The starting design is a 93-residue minibinder that lays its β-sheet across a helical face of 4a-hydroxytetrahydrobiopterin dehydratase from Bacteroidia.

Target sequence: MNILIDQGWSEIDSKLIKNYVLTNFVEAINFINLIAESAENMDHHPDLKLYNYKNVRITLTTHSSGRITDKDIDLAKQVDQIYESMK

Starting binder sequence: SLVKLRIRRSKDKIKSIFRKNGARIVQAGNVIAVFIEIEGKPIFILFKIEIYEGEPSVQAVVSRENVDLVIDFLKEKGGNVEYELIKEYSANQ

The two are predicted to dock like this:
């Protein structure tokens, strides 16, 4: 948890939230597609919002438990890993 | 914490090594995501495709604790591997 906060994630109402700015619309879509593959691989899926054409907001929680679980933490780490690879 | 490495191998060679060894491989743009189990451990690796000094190469992004495991795997399955450390990231990045 502390590592995610240091990486810019916010914990709000039992959800992990982070906003990313990509270079352009296509790179935002590429980011989302890579996240989708990680989500399918884990069978754990975030909320995704693409807005202002190159901004992506990721929201993570485990709905069945109503809280942040290790699956949320693990996927958040993979999302950050994807972002670093695209820089 | 993450580590970024440059590996002097083409994307096709990287894909071949991992595909032959049971990995799931996905590409979006110039990034290849690899999902593989090495020695019983699930490993997630991202490769950015590049041309470096006129030659095909990739930049790998991998967790620090998995770097040696990934490099040893590449040596074992793909032969001698030429790589260099580009950057180490702190937990605060």
């Amino acid at each position: 948890m502390n590592i995610l906060i240091d990486q810019g994630w916010s914990e709000i109402d039992s959800k992990l939230i982070k906003n990313y700015v990509l270079t352009n619309f296509v790179e935002a879509i590429n980011f989302i597609n890579l996240i989708a593959e990680s989500a399918e691989n884990m069978d754990h899926h975030p909320d995704l919002k693409l807005y202002n054409y190159k901004n992506v907001r990721i929201t993570l929680t485990t709905h069945s438990s109503g809280r942040i679980t290790d699956k949320d933490i693990d996927l958040a780490k993979q999302v950050d890993q994807i972002y670093e690879s695209m820089k | 914490s993450l580590v970024k490495l440059r590996i002097r191998r083409s994307k096709d060679k990287i894909k071949s090594i991992f595909r032959k060894n049971g990995a799931r491989i996905v590409q979006a743009g110039n990034v290849i995501a690899v999902f593989i189990e090495i020695e019983g451990k699930p490993i997630f690796i991202l490769f950015k495709i590049e041309i470096y000094e006129g030659e095909p190469s990739v930049q790998a992004v991998v967790s620090r604790e998995n770097v040696d495991l990934v490099i040893d795997f590449l040596k074992e399955k793909g032969g001698n591997v030429e790589y260099e450390l580009i950057k180490e990231y702190s937990a605060n990045q």

The sheet meets two stretches of the target, one from Asn30 to Asn41 and another from Gln78 to Lys87. Every structure and binding change described here is computed, not measured. Each design alters the current lead, which is initially the starting design.

Problem: Binder Leu2 rests against target Gln81 and Glu84, and binder Tyr89, in a loop, also touches that glutamate. What do L2S and Y89R do together?

Solution: The design is a poorer predicted binder, and it cannot be placed reliably on the target. Serine may offer too little surface at position 2, though the two changes cannot be separated here.

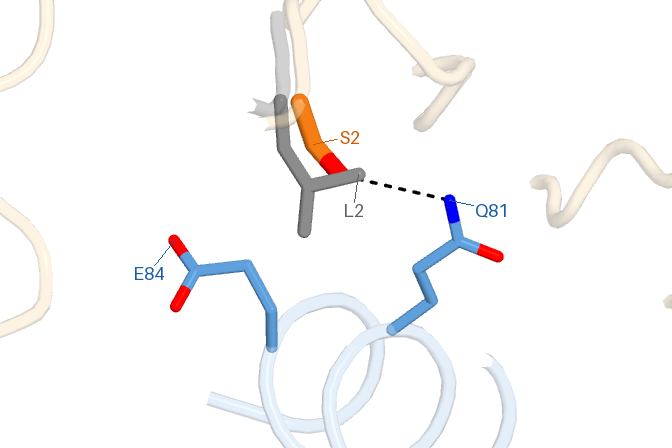
L2S beside target Gln81 and Glu84, with the old side chain gray, the new one orange and target residues blue. Dashes in these pictures mark polar contacts in a single prediction; the discussion ignores those that don't recur across predictions.

Problem: Binder Phe35, on strand 3, covers target Glu37, Ser38 and Asn41, while binder Glu76, on a helix, has no steady target contact. How do F35P and E76K fare?

Solution: Predicted binding is about the same, so neither is kept. Pro35 retains only target Asn41, while binder Phe44 shifts from target Gln81 and Ile82 toward Glu37 and Ser38, perhaps compensating for the missing ring.

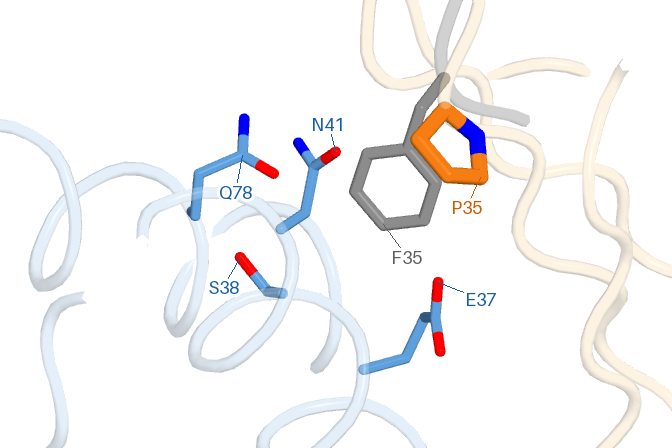
F35P with target Glu37, Ser38, Asn41 and Gln78.

Problem: Binder Val31, on strand 3, nestles among target Leu34, Ser85 and Met86. What happens with V31Y?

Solution: The calculation strongly disfavors it and finds no dependable bound arrangement. This largely nonpolar spot probably lacks room for a tyrosine ring.

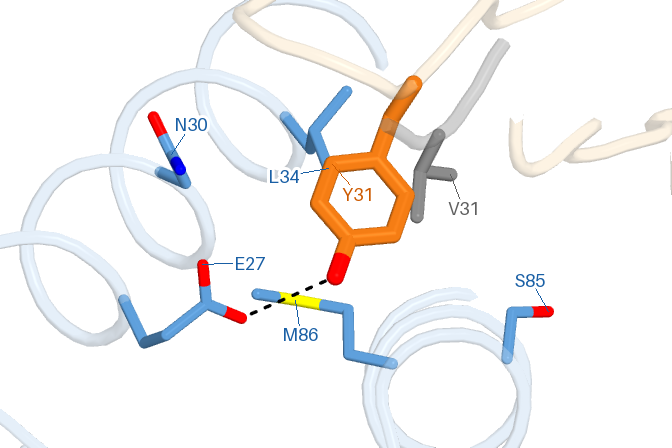
V31Y with target residues including Leu34, Ser85 and Met86.

Problem: Binder Lys4 grazes target Glu84 and Lys87. Binder Val61, on strand 5, touches target Ser85 and makes a backbone hydrogen bond to Gln81. What follows from K4Y and V61D?

Solution: The modelled interaction gets much weaker, leaving no trustworthy contacts to inspect. Burying an aspartate near target Glu84 could be costly, but the tyrosine may contribute too.

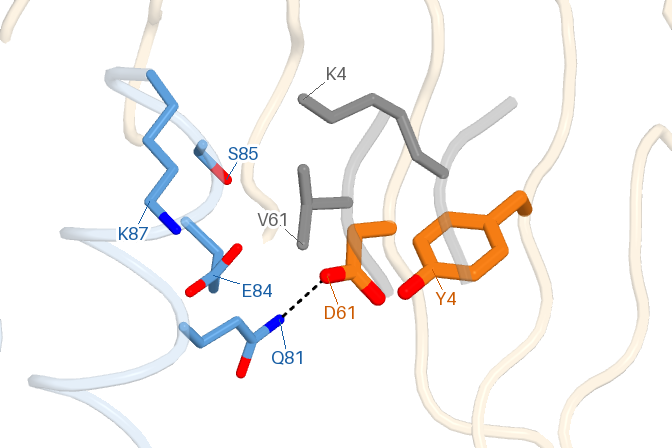
V61D and K4Y with target Gln81, Glu84, Ser85 and Lys87.

Problem: Binder Ala28, on strand 2, sits against target Asn30 and Leu34, and binder Phe35 lies over target Glu37, Ser38 and Asn41. What about A28N with F35E?

Solution: The pair is expected to reduce affinity sharply, and the binder's placement becomes uncertain. The new glutamate may repel target Glu37, the asparagine may crowd a tight spot, or both.

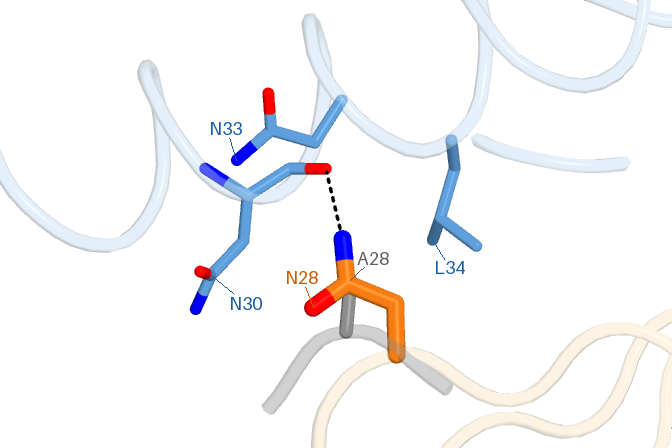
A28N with target Asn30, Asn33 and Leu34.

Problem: Binder Leu2 reaches from strand 1 to target Gln81 and Glu84. How does L2F compare?

Solution: It is a far better predicted binder and becomes the current lead. Phe2 lies against target Asp80 and Gln81, where a broad ring plausibly covers the carbon portions of these polar side chains well.

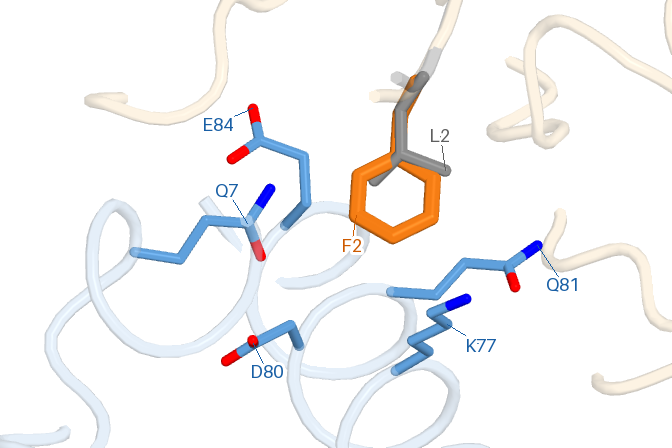
L2F with target residues including Asp80, Gln81 and Glu84.

Problem: Binder Lys48, on strand 4, hydrogen-bonds to the backbone of target Lys87. What does K48E do?

Solution: It is expected to hurt badly, and no convincing complex emerges. Glutamate cannot donate that hydrogen bond, and since Lys87 ends the target chain as modelled, the terminal carboxylate might also repel it.

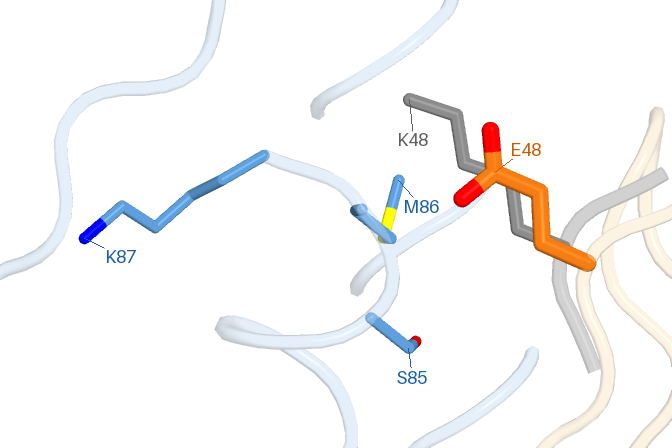
K48E with target Ser85, Met86 and Lys87.

Problem: Binder Phe2 touches target Asp80 and Gln81, and binder Leu46, on strand 4, meets target Gln81, Ile82 and Ser85. Where do F2L and L46V take the design?

Solution: The modelled interaction weakens. Leu2 keeps only target Gln81, while Val46 keeps the same partners and adds a backbone hydrogen bond to target Ser85. Binder Lys4 and Val61 gain contacts too. Two smaller side chains may fit less snugly despite these additions, but neither can be singled out.

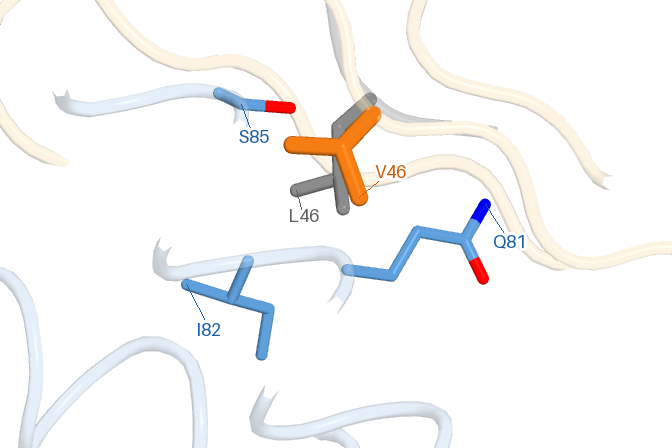
L46V with target Gln81, Ile82 and Ser85.

Problem: The binder's own Glu84 lies in a loop with no lasting target contact. What is the effect of E84K?

Solution: The calculation is essentially indifferent, and the current lead stays. The lysine finds no steady partner either, which probably explains why the charge reversal matters so little.

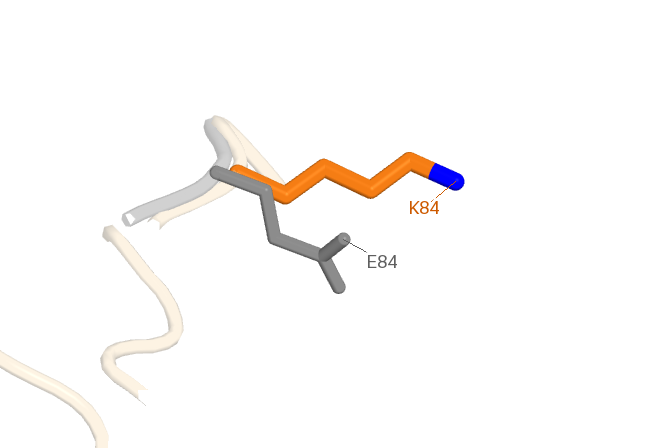
E84K on the binder, with no target residue close enough to draw.

Problem: In the current lead, binder Lys4 on strand 1 forms a salt bridge with target Glu84, and binder Ile45 on strand 4 only brushes target Gln81. How do K4R and I45V perform?

Solution: They are expected to enhance affinity, and both carry forward. Arg4 keeps the salt bridge and adds a hydrogen bond to the same glutamate's backbone, while Val45 remains peripheral. Arginine's multiple hydrogen-bond donors offer a plausible reason, although neither change is tested alone.

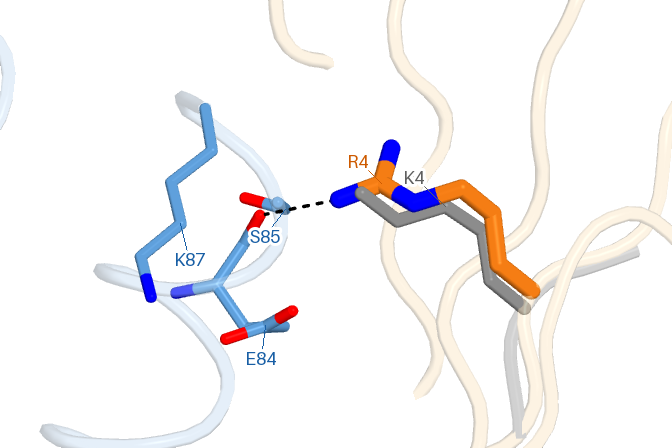
K4R with target Glu84, Ser85 and Lys87.

Problem: Binder Ala28 contacts target Asn30 and Leu34. Binder Phe44, on strand 4, lies against target Gln78, Gln81 and Ile82, with a backbone hydrogen bond to Gln81. What comes of A28G and F44Y?

Solution: The pair is disfavored by the calculation. Tyr44 preserves those contacts and adds a hydrogen bond to target Ser38, but Gly28 almost loses touch with its partners. Losing the methyl group, loosening the strand or burying a hydroxyl may outweigh the new bond.

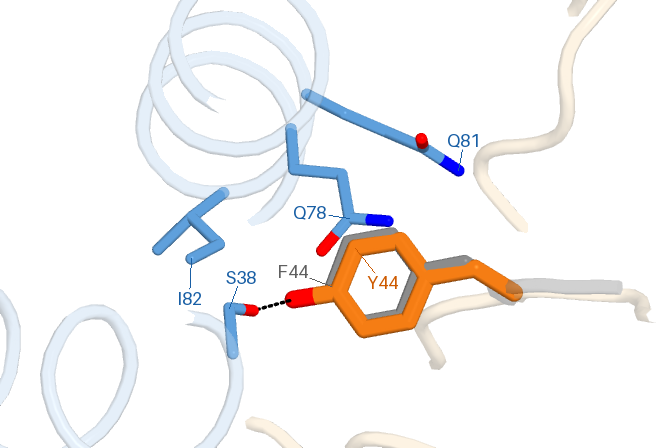
F44Y with target Ser38, Gln78, Gln81 and Ile82.

Problem: Binder Phe44 meets target Gln78, Gln81 and Ile82, and binder Val61 now touches target Glu84 and Ser85. Both make backbone hydrogen bonds to target Gln81. What happens with F44L and V61R?

Solution: This is a far poorer predicted binder, with no well-defined position on the target. Arginine may be too long and too charged for valine's space, and losing the ring at position 44 could add to the cost.

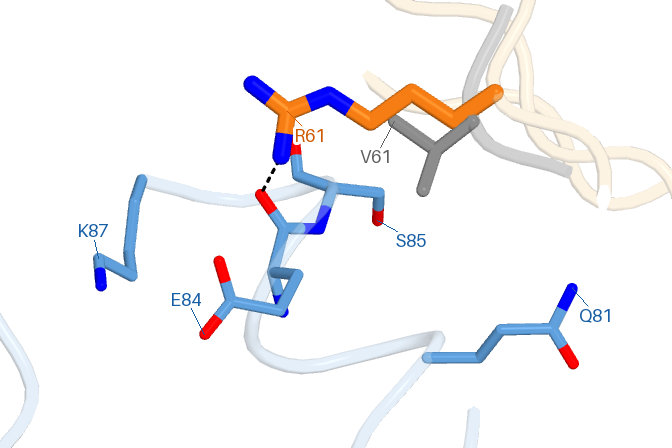
V61R with target Gln81, Glu84, Ser85 and Lys87.

Problem: Binder Phe2 now spans target Asp80, Gln81 and Glu84, while binder Phe35 covers target Glu37, Ser38 and Asn41. How do F2Q and F35Y compare?

Solution: Together they are expected to hurt. Tyr35 adds hydrogen bonds to target Ser38, but Gln2 reaches only target Gln81, and binder Phe44 and Val61 lose their backbone hydrogen bonds to that glutamine. The losses along one helix seem to outweigh the gains on the other.

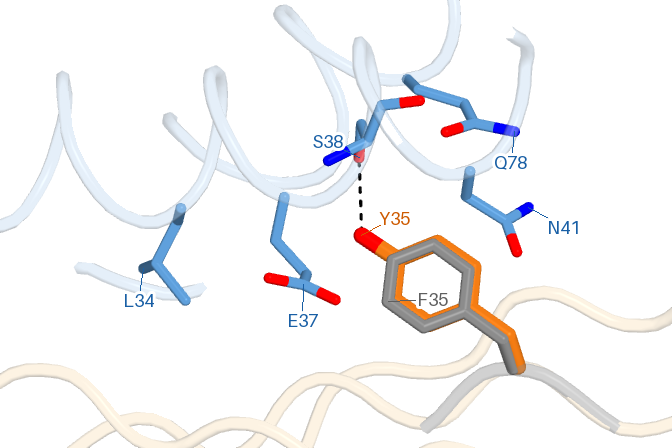
F35Y with target residues including Glu37, Ser38 and Asn41.

Problem: Binder Val31 sits among target Leu34, Ser85 and Met86, and binder Phe44 against target Gln78, Gln81 and Ile82. What do V31L and F44L bring?

Solution: The modelled interaction gets weaker. Leu31 has the same neighbors as before, while Leu44 no longer reaches target Ile82. That lost nonpolar contact is one possible cause, and crowding at position 31 is another.

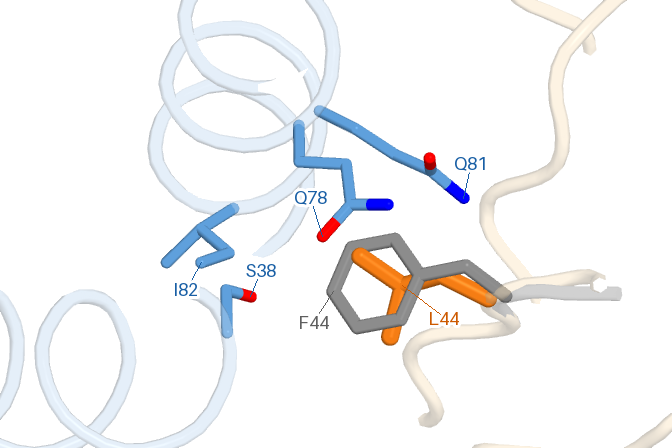
F44L with target Ser38, Gln78, Gln81 and Ile82.

Problem: Binder Phe2 lies along target Asp80, Gln81 and Glu84. What does F2L do alone in the current lead?

Solution: Predicted binding hardly moves, and Phe2 stays. Leu2 gives up target Asp80 but holds Gln81 and Glu84. The contacts do not explain the contrast with the large predicted gain from L2F. Perhaps the ring matters less once binder Arg4 and Val45 are present.

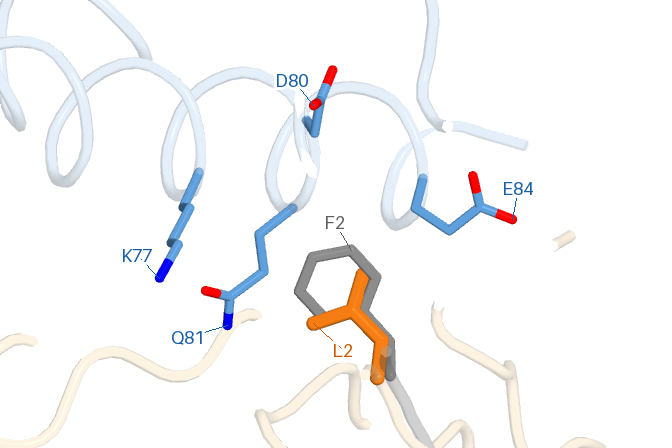
F2L with target Lys77, Asp80, Gln81 and Glu84.

Problem: Binder Leu46 contacts target Gln81, Ile82 and Ser85, while binder Tyr89 touches and hydrogen-bonds to target Glu84. What results from L46N and Y89R?

Solution: The design is favored by the calculation and becomes the current lead. Asn46 touches and hydrogen-bonds to target Ser85, while Arg89 has no steady target contact. Pairing an amide with the serine may repay the lost packing, and arginine might add longer-range attraction. Y89R also appeared in a disfavored design, and its own effect is never isolated.

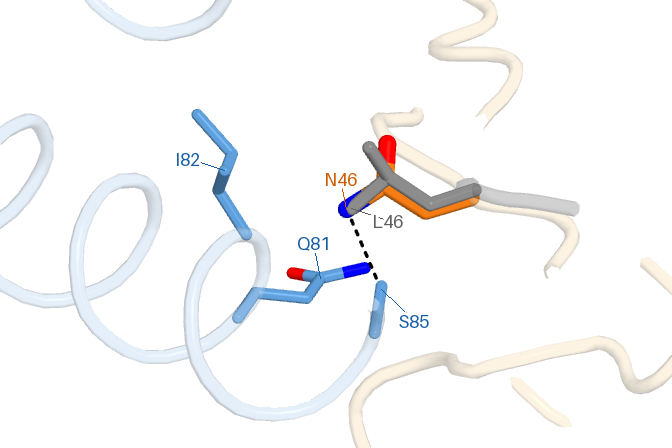
L46N with target Gln81, Ile82 and Ser85.

That design is the best overall and a far better predicted binder than the start. It carries L2F, K4R, I45V, L46N and Y89R.

Final binder sequence: SFVRLRIRRSKDKIKSIFRKNGARIVQAGNVIAVFIEIEGKPIFVNFKIEIYEGEPSVQAVVSRENVDLVIDFLKEKGGNVEYELIKERSANQ

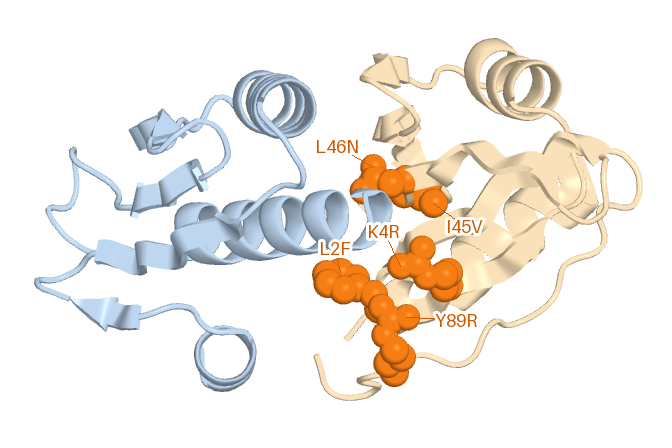
The final complex, with the target pale blue, the binder pale orange and side chains that differ from the start as orange spheres.

For this target, the predictions favor a sheet with compact nonpolar side chains where the fit appears tight: binder Ala28 and Val31 by target Leu34, and binder Val61 by target Ser85. They favor phenylalanine at binder position 44, reaching target Ile82, and at position 2, along target Asp80 and Gln81, although leucine does about as well at position 2 in a later design. Binder Phe35 covers the region around target Ser38, but its ring appears replaceable in at least one setting.

The favored polar contacts run from binder Arg4 to target Glu84, from binder Asn46 to target Ser85, and from binder Lys48 to the backbone of target Lys87, alongside backbone hydrogen bonds from binder positions 44 and 61 to target Gln81.

The predictions argue most directly against tyrosine at binder position 31 and glutamate at 48. With less certainty, because the changes came in pairs, they also argue against either charge at 61, an acid at 35, glycine or asparagine at 28, leucine at 44, and serine or glutamine at 2. Several disfavored designs gain hydrogen bonds, so each new bond needs weighing against the packing given up elsewhere.